Q: The target is the multiubiquitin domain-containing protein from Burkholderiales, and the stretch shown may be only one domain of it. The binder is a nanobody, numbered here sequentially along its chain.
Target sequence: MSTQQPSQGAAEHRPPPHPHPVQYEIFVNGKPRKYHHEQISYEDVVRLAFPEGPFDILYTVAFANLHGHDGTLAPGQSTAVHNGMEFRVRKTNRS
Starting binder sequence: QVQLVETGGGLVQAGGSLRLSCAASGRAFRFLTIAWFRQAPGTEREFVALIYSGGSTDYADSVKGRFVISRDNDKNMAYLQMNSLKSEDTAIYYCGASKYVGDVDLTAAENYHYWGQGTQVTVSS

Computed backbone of the complex, before any changes:
């Protein structure tokens, strides 16, 4: 039995006896954004950067962390959220 | 515009199971947060479960361990597997979709932009 706390995988279920609100500050194309989930997908980041789309083209999504885990997201991929995480989202000429 | 259609409701005995389906139209489905809410007569819509575009989930305390939400972005479908049903689960179940992601409270019904017409689930003792 790993814990007696009812951990169901969401931030509200993390080990502290008094769950903290999950709140991150991230940056999407230089704009600070509050974020309340511990995972973020390609689709989430695209929606934050370009709320009105278009949604039938391919975007490039790159991210950088303060502690060295840079990367990219392809459609359907997700990554863990960390405070100070920076995303760069660019439209492509492809769909 | 996104159109949502729920199926799979019905009458079931307590302890039984049902699987609800939500079929969505539109190319933007994979960019939407999908949720199930429910409403019993005389009550407000109550959050049941949500699933983000990337597959992460959250559940109301009353259904944790009994209900499982899932999605298939290639088929524009979301599902709610309901197990160990109780009489208290009797309600109209609605599929909702939100353009918002994890930047707002997605357990609040007012943050959903599209709704289906609902499907009745009745749990008899």
């Amino acid at each position: 039995m790993s814990t007696q706390q009812p951990s169901q995988g969401a931030a509200e279920h993390r080990p502290p006896p008094h769950p903290h609100p999950v709140q991150y500050e991230i940056f999407v194309n230089g704009k600070p954004r509050k974020y309340h989930h511990e995972q973020i997908s390609y689709e989430d980041v695209v929606r934050l950067a370009f709320p009105e789309g278009p949604f039938d083209i391919l975007y490039t999504v790159a991210f950088a962390n303060l502690h060295g885990h840079d990367g990219t997201l392809a459609p359907g991929q997700s990554t863990a959220v960390h405070n100070g995480m920076e995303f760069r989202v660019r439209k492509t000429n492809r769909s | 515009q996104v159109q949502l259609v729920e199926t799979g409701g019905g009458l079931v005995q307590a302890g039984g199971s049902l699987r609800l389906s939500c079929a969505a139209s539109g190319r933007a489905f994979r960019f939407l947060t999908i949720a199930w809410f429910r409403q019993a007569p005389g009550t407000e819509r109550e959050f049941v479960a949500l699933i983000y575009s990337g597959g992460s989930t959250d559940y109301a305390d009353s259904v944790k361990g009994r209900f499982v939400i899932s999605r298939d972005n290639d088929k524009n479908m979301a599902y709610l597997q309901m197990n160990s049903l109780k009489s208290e689960d009797t309600a109209i179940y609605y599929c909702g979709a939100s353009k918002y992601v994890g930047d707002v409270d997605l357990t609040a019904a007012e943050n959903y932009h599209y709704w289906g017409q609902g499907t009745q689930v009745t749990v008899s003792s």
What does the site look like?

A: It is a mixed surface. A helix, Y42 to L48, offers acidic E43 and D44 beside basic R47 and greasy V46 and L48. Next to it, a strand with R33, K34 and Y35 runs into a loop with H36 and H37, and further loops contribute H18, P21 and F55. The model cannot place the starting binder with any confidence, so its contacts are unknown. Both the structures and the outcomes discussed here are computed, not measured, and experiments could disagree.

Q: Take D105->Y, in CDR3. How does this variant compare with the start?

A: It outperforms the start by a wide margin in silico and becomes the parent. Y105 now rests against the target's P16 and H36. A likely reason is that a broad aromatic ring suits a proline and a histidine better than a small charged side chain does.

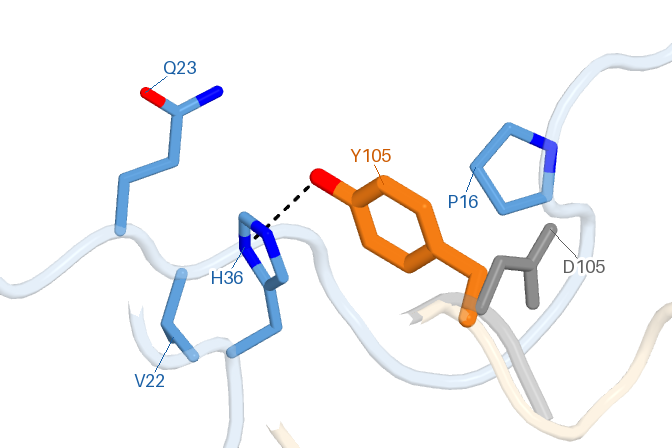
Close-up of D105->Y near target residues P16, V22, Q23 and H36, with the old side chain in gray, the new one in orange and the target in blue. Throughout, dashed lines are the polar contacts of just the one model drawn; the text counts only contacts that most of the models share.

Q: What about D58->I + Y105->T, in CDR2 and CDR3?

A: This variant underperforms in silico, so the parent stays. In the parent, D58 touches the target's P19 and Y105 touches P16 and H36; I58 and T105 hold no lasting contact, and the pose shifts. Threonine is probably too small to replace the ring, but the pair doesn't show which mutation costs more.

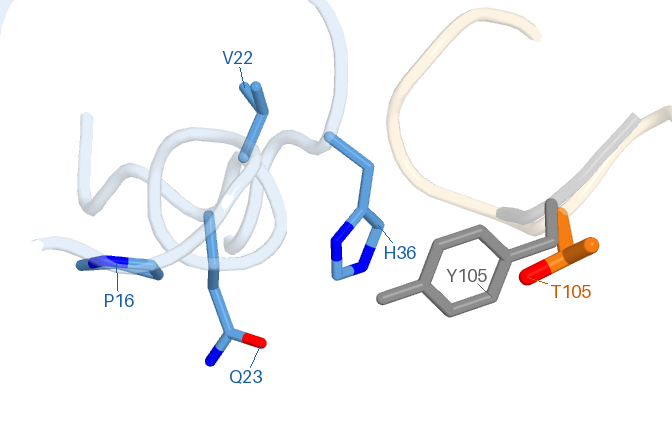
Close-up of Y105->T with target residues P16, V22, Q23 and H36.

Q: And D103->P, in the middle of CDR3?

A: It underperforms the parent severely in silico, and the model no longer finds a reliable pose. In the parent, D103 forms a salt bridge with the target's R33 and also lies against L48. Proline has no charge to offer R33, which plausibly explains the loss.

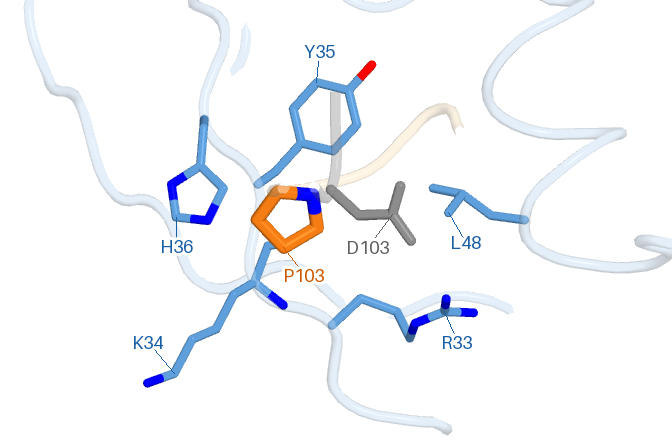
Close-up of D103->P with target residues R33, K34, Y35, H36 and L48, the variant laid onto the parent's pose.

Q: Next is S53->H + D58->T, both in CDR2.

A: The pair falls far below the parent in silico, again without a trustworthy pose. S53 had been hydrogen-bonding to the target's S41 and D44 and touching E43, while D58 sat against P19. Histidine is much bulkier than serine and may not fit the same space, but the two mutations can't be separated.

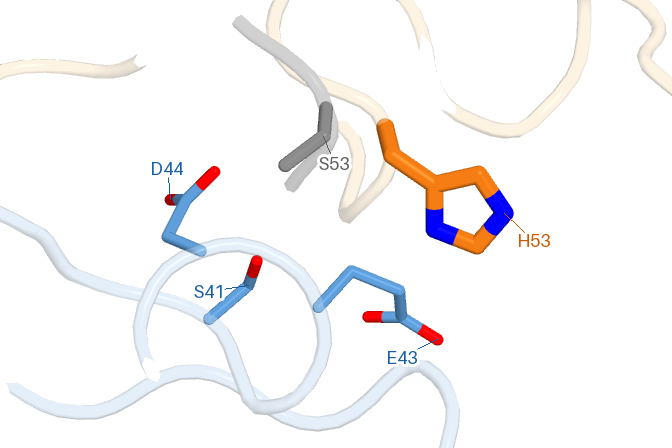
Close-up of S53->H with target residues S41, E43 and D44.

Q: How does Y52->T + K99->Y fare, one mutation in CDR2 and one in CDR3?

A: Far worse than the parent in silico, with the binding pose lost. Y52 lies on the target's H37, and K99 runs along R47. Threonine gives up the aromatic surface facing H37, a plausible cost, though K99->Y may share the blame.

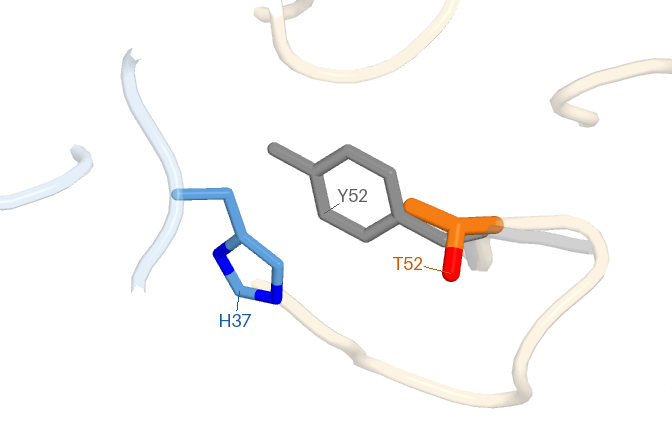
Close-up of Y52->T with target residue H37, the variant laid onto the parent's pose.

Q: Same two positions, different residues: Y52->N + K99->E?

A: This one also underperforms by a wide margin in silico, and its placement is unreliable. The parent's contacts at stake are the same, H37 for Y52 and R47 for K99. Glutamate could in principle attract R47, yet the pair still fails to keep up; asparagine, like threonine, lacks a ring for H37.

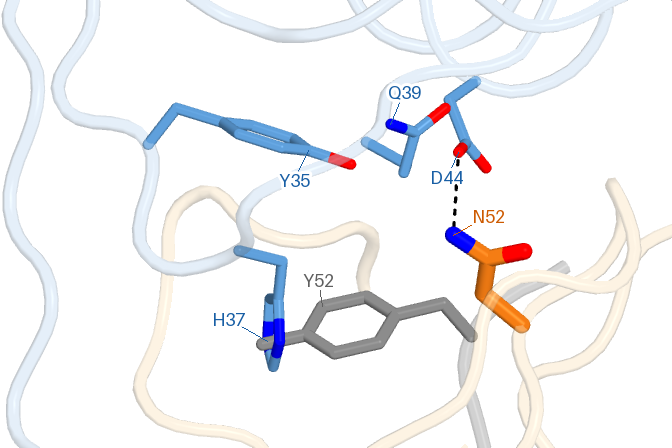
Close-up of Y52->N with target residues Y35, H37, Q39 and D44.

Q: V101->I + T107->S looks gentle. Both sit in CDR3.

A: Even so, it underperforms drastically in silico and leaves no dependable pose. V101 nestles against the target's D44, R47 and L48, and the T107 side chain hydrogen-bonds to the backbone of H18. Isoleucine is slightly larger than valine and may crowd a close fit, but this pair alone can't assign the loss.

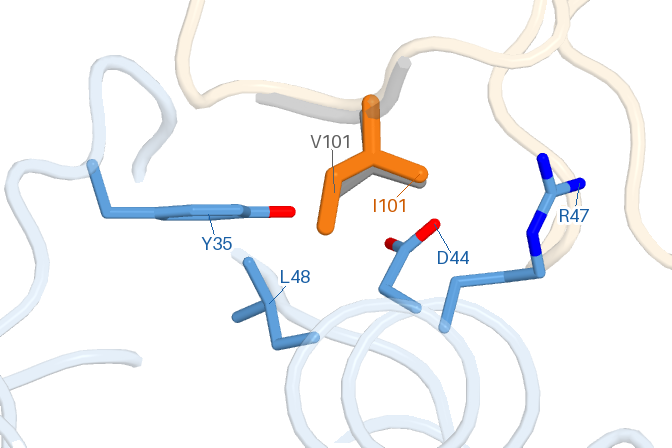
Close-up of V101->I with target residues Y35, D44, R47 and L48.

Q: What happens with G102->M + V104->N, also in CDR3?

A: In silico the variant drops far behind the parent, and the model can't settle on a pose. G102 shares a backbone-to-backbone hydrogen bond with the target's H36, while V104 makes only slight contact with that residue. A long side chain where glycine had none may disturb that close approach, though V104->N is not ruled out.

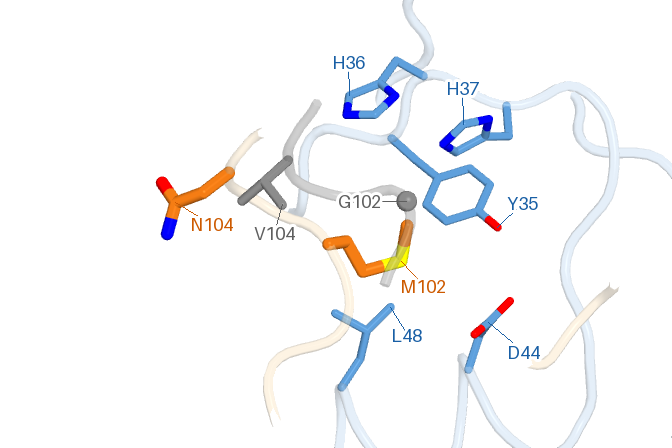
Close-up of G102->M and V104->N with target residues Y35, H36, H37, D44 and L48.

Q: Now F31->Y + T107->S, which pairs a CDR1 mutation with the serine already seen at 107.

A: This variant outperforms the parent in silico, and both mutations carry forward. The contacts don't explain why: Y31 keeps E43, V46 and F55 but loses Y42 and R47, and S107 no longer holds H18. The pose shifts as a whole. Since T107->S is tolerated here, V101->I becomes the likelier culprit in the earlier pair.

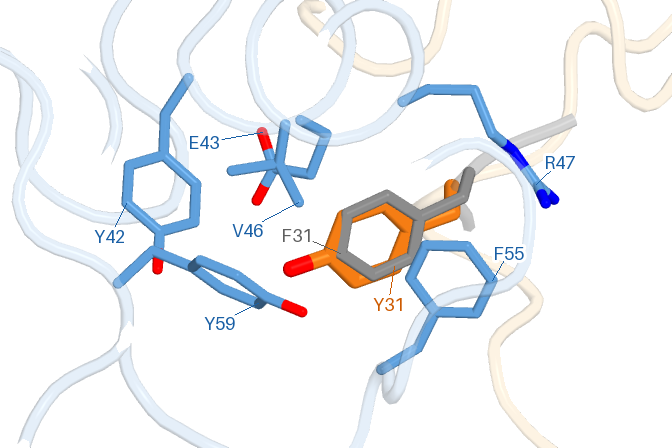
Close-up of F31->Y with target residues Y42, E43, V46, R47, F55 and Y59.

Q: On this new parent, what does Y52->K + S107->A do?

A: It underperforms heavily in silico, and confidence in the pose disappears. S107 had no lasting contact to lose, whereas Y52 was resting on the target's H37. Lysine swaps an aromatic ring for a flexible charged chain, which is the more plausible cause.

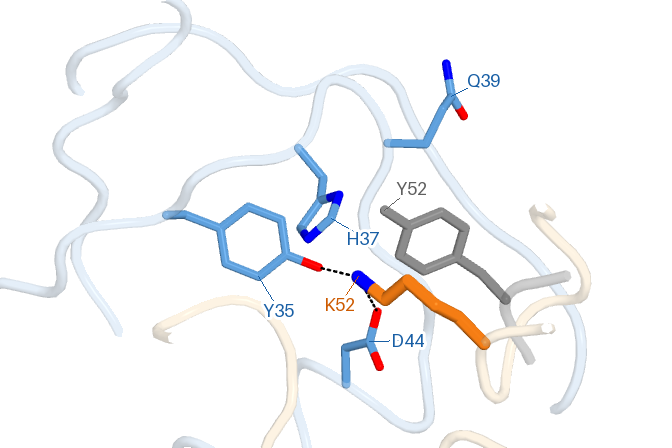
Close-up of Y52->K with target residues Y35, H37, Q39 and D44.

Q: And Y31->F + S53->M, which restores the original phenylalanine in CDR1 and alters CDR2?

A: The pair outperforms the parent in silico and replaces it. F31 touches E43, V46, R47 and F55, and its backbone hydrogen-bonds to R47. M53 gives up serine's hydrogen bonds to S41 and D44 but lies along E43, D44 and R47. Methionine's longer, greasier chain probably covers more of the helix. There are costs elsewhere, as S56 loses its packing against H37 and K99 a backbone hydrogen bond to R47. Neither mutation can claim the gain alone.

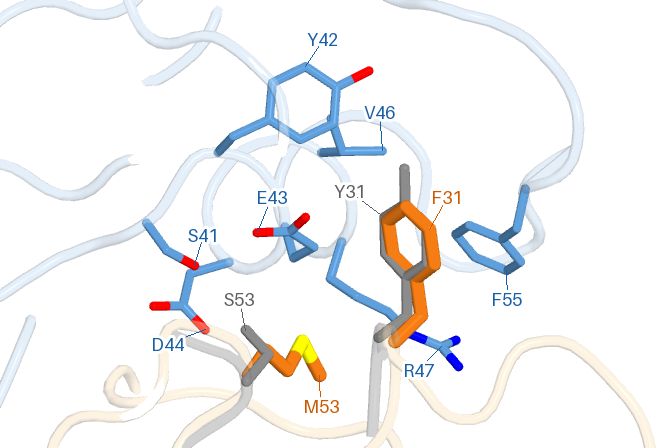
Close-up of Y31->F and S53->M with target residues S41, Y42, E43, D44, V46, R47 and F55.

Q: Consider Y52->R by itself.

A: It underperforms by a large margin in silico. R52 still contacts and hydrogen-bonds to the target's H37, just as Y52 does in the parent, so the local contacts don't account for the drop. The pose does shift, and G102 loses its backbone hydrogen bond to Y35.

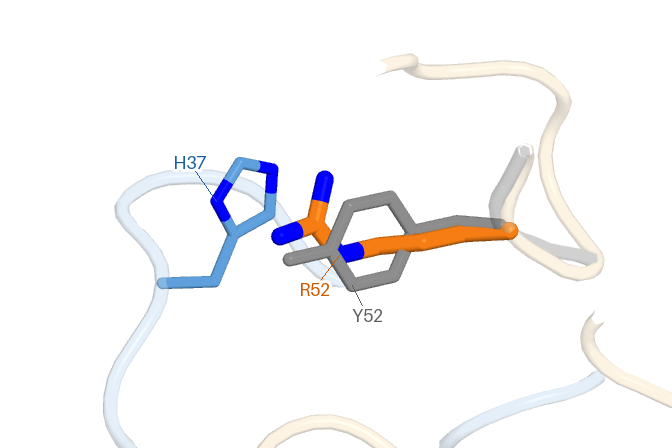
Close-up of Y52->R with target residue H37, the parent laid onto the variant's pose.

Q: Y52->I + D103->S?

A: Far below the parent in silico, with no pose to rely on. Y52's contact and hydrogen bond with H37 are at stake, as is D103's salt bridge with R33. Serine carries no charge for R33 and isoleucine has no ring, so either change could plausibly hurt.

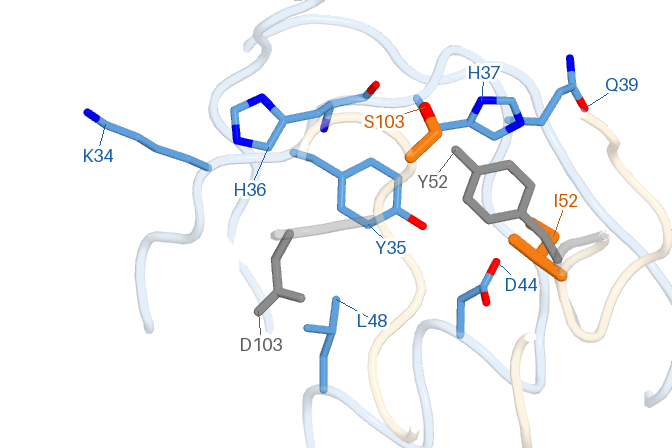
Close-up of Y52->I and D103->S with target residues K34, Y35, H36, H37, Q39, D44 and L48, the variant laid onto the parent's pose.

Q: D58->W + S107->V puts larger side chains in CDR2 and CDR3.

A: This variant trails the parent badly in silico, and its pose is uncertain. The parent's D58 only grazes H37 and S107 only grazes H18, so little contact is lost directly. Added bulk at the edge may interfere, but the pair doesn't show where.

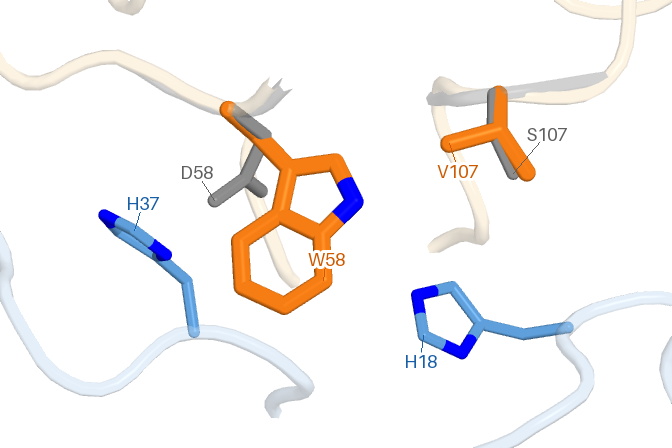
Close-up of D58->W and S107->V with target residues H18 and H37, the variant laid onto the parent's pose.

Q: Then Y52->L, alone?

A: It too underperforms strongly in silico. L52 still touches H37 but can't form tyrosine's hydrogen bond. S56 also loses its hydrogen bond to H37, and G102 its backbone one to Y35. Leucine is greasy but neither aromatic nor polar, which probably makes it a poor stand-in.

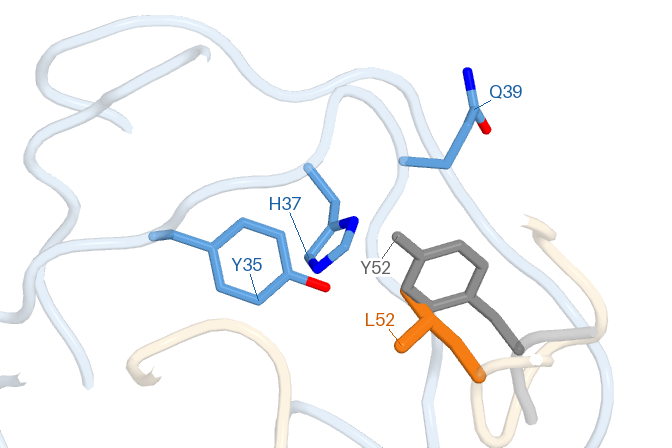
Close-up of Y52->L with target residues Y35, H37 and Q39.

Q: And Y105->N, alone?

A: It underperforms in silico, though less drastically than Y52->L. Y105 lies against the target's P21 and H36 and hydrogen-bonds to H36; N105 keeps no lasting contact. Asparagine is polar but small and lacks the ring, a likely reason for the loss.

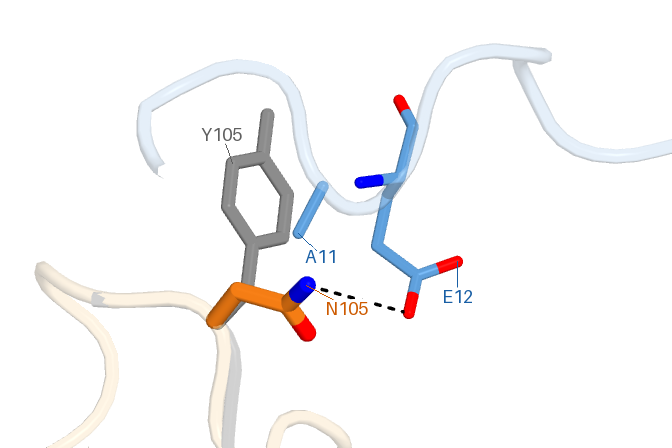
Close-up of Y105->N with target residues A11 and E12, the parent laid onto the variant's pose.

Q: Which design stands as the overall best?

A: The variant that brought in F31 and M53. Compared with the start, it carries S53->M, D105->Y and T107->S, and it outperforms the start by a wide margin in silico, with a confidently predicted interface.
Final binder sequence: QVQLVETGGGLVQAGGSLRLSCAASGRAFRFLTIAWFRQAPGTEREFVALIYMGGSTDYADSVKGRFVISRDNDKNMAYLQMNSLKSEDTAIYYCGASKYVGDVYLSAAENYHYWGQGTQVTVSS

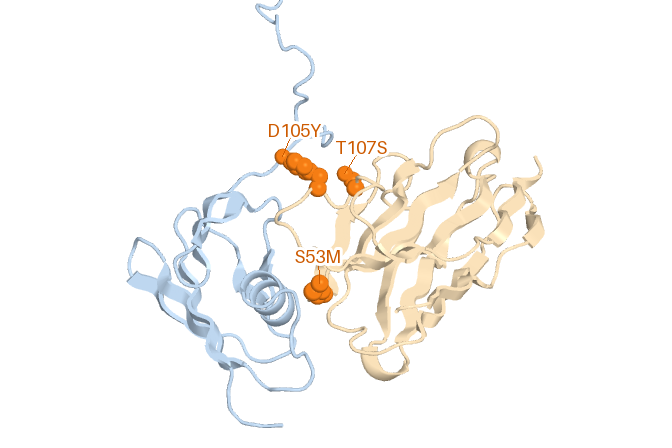
The whole final complex, target in pale blue and binder in pale orange, with the side chains that differ from the start shown as orange spheres.

Q: So what does this target want from a binder?

A: The predictions favor tyrosine at 52, facing H37: six replacements all underperform, and R and L do so alone. They also favor tyrosine at 105, against P21 and H36, where asparagine alone loses ground. At 103 they favor an acidic residue for R33; proline alone is costly, and serine fares badly in a pair.

Along the helix, F31 and M53 supply greasy contact, supported by V101 against D44, R47 and L48, while R30 pairs with E43. The gain from F31 and M53 came jointly, so its split is unknown. Keeping valine at 101 and glycine at 102 looks prudent, though their replacements were tested only in pairs. K99, D58 and S107 remain unresolved for the same reason. Above all, the predictions advise against trading the CDR2 and CDR3 tyrosines for smaller or non-aromatic side chains, or giving up the negative charge opposite R33.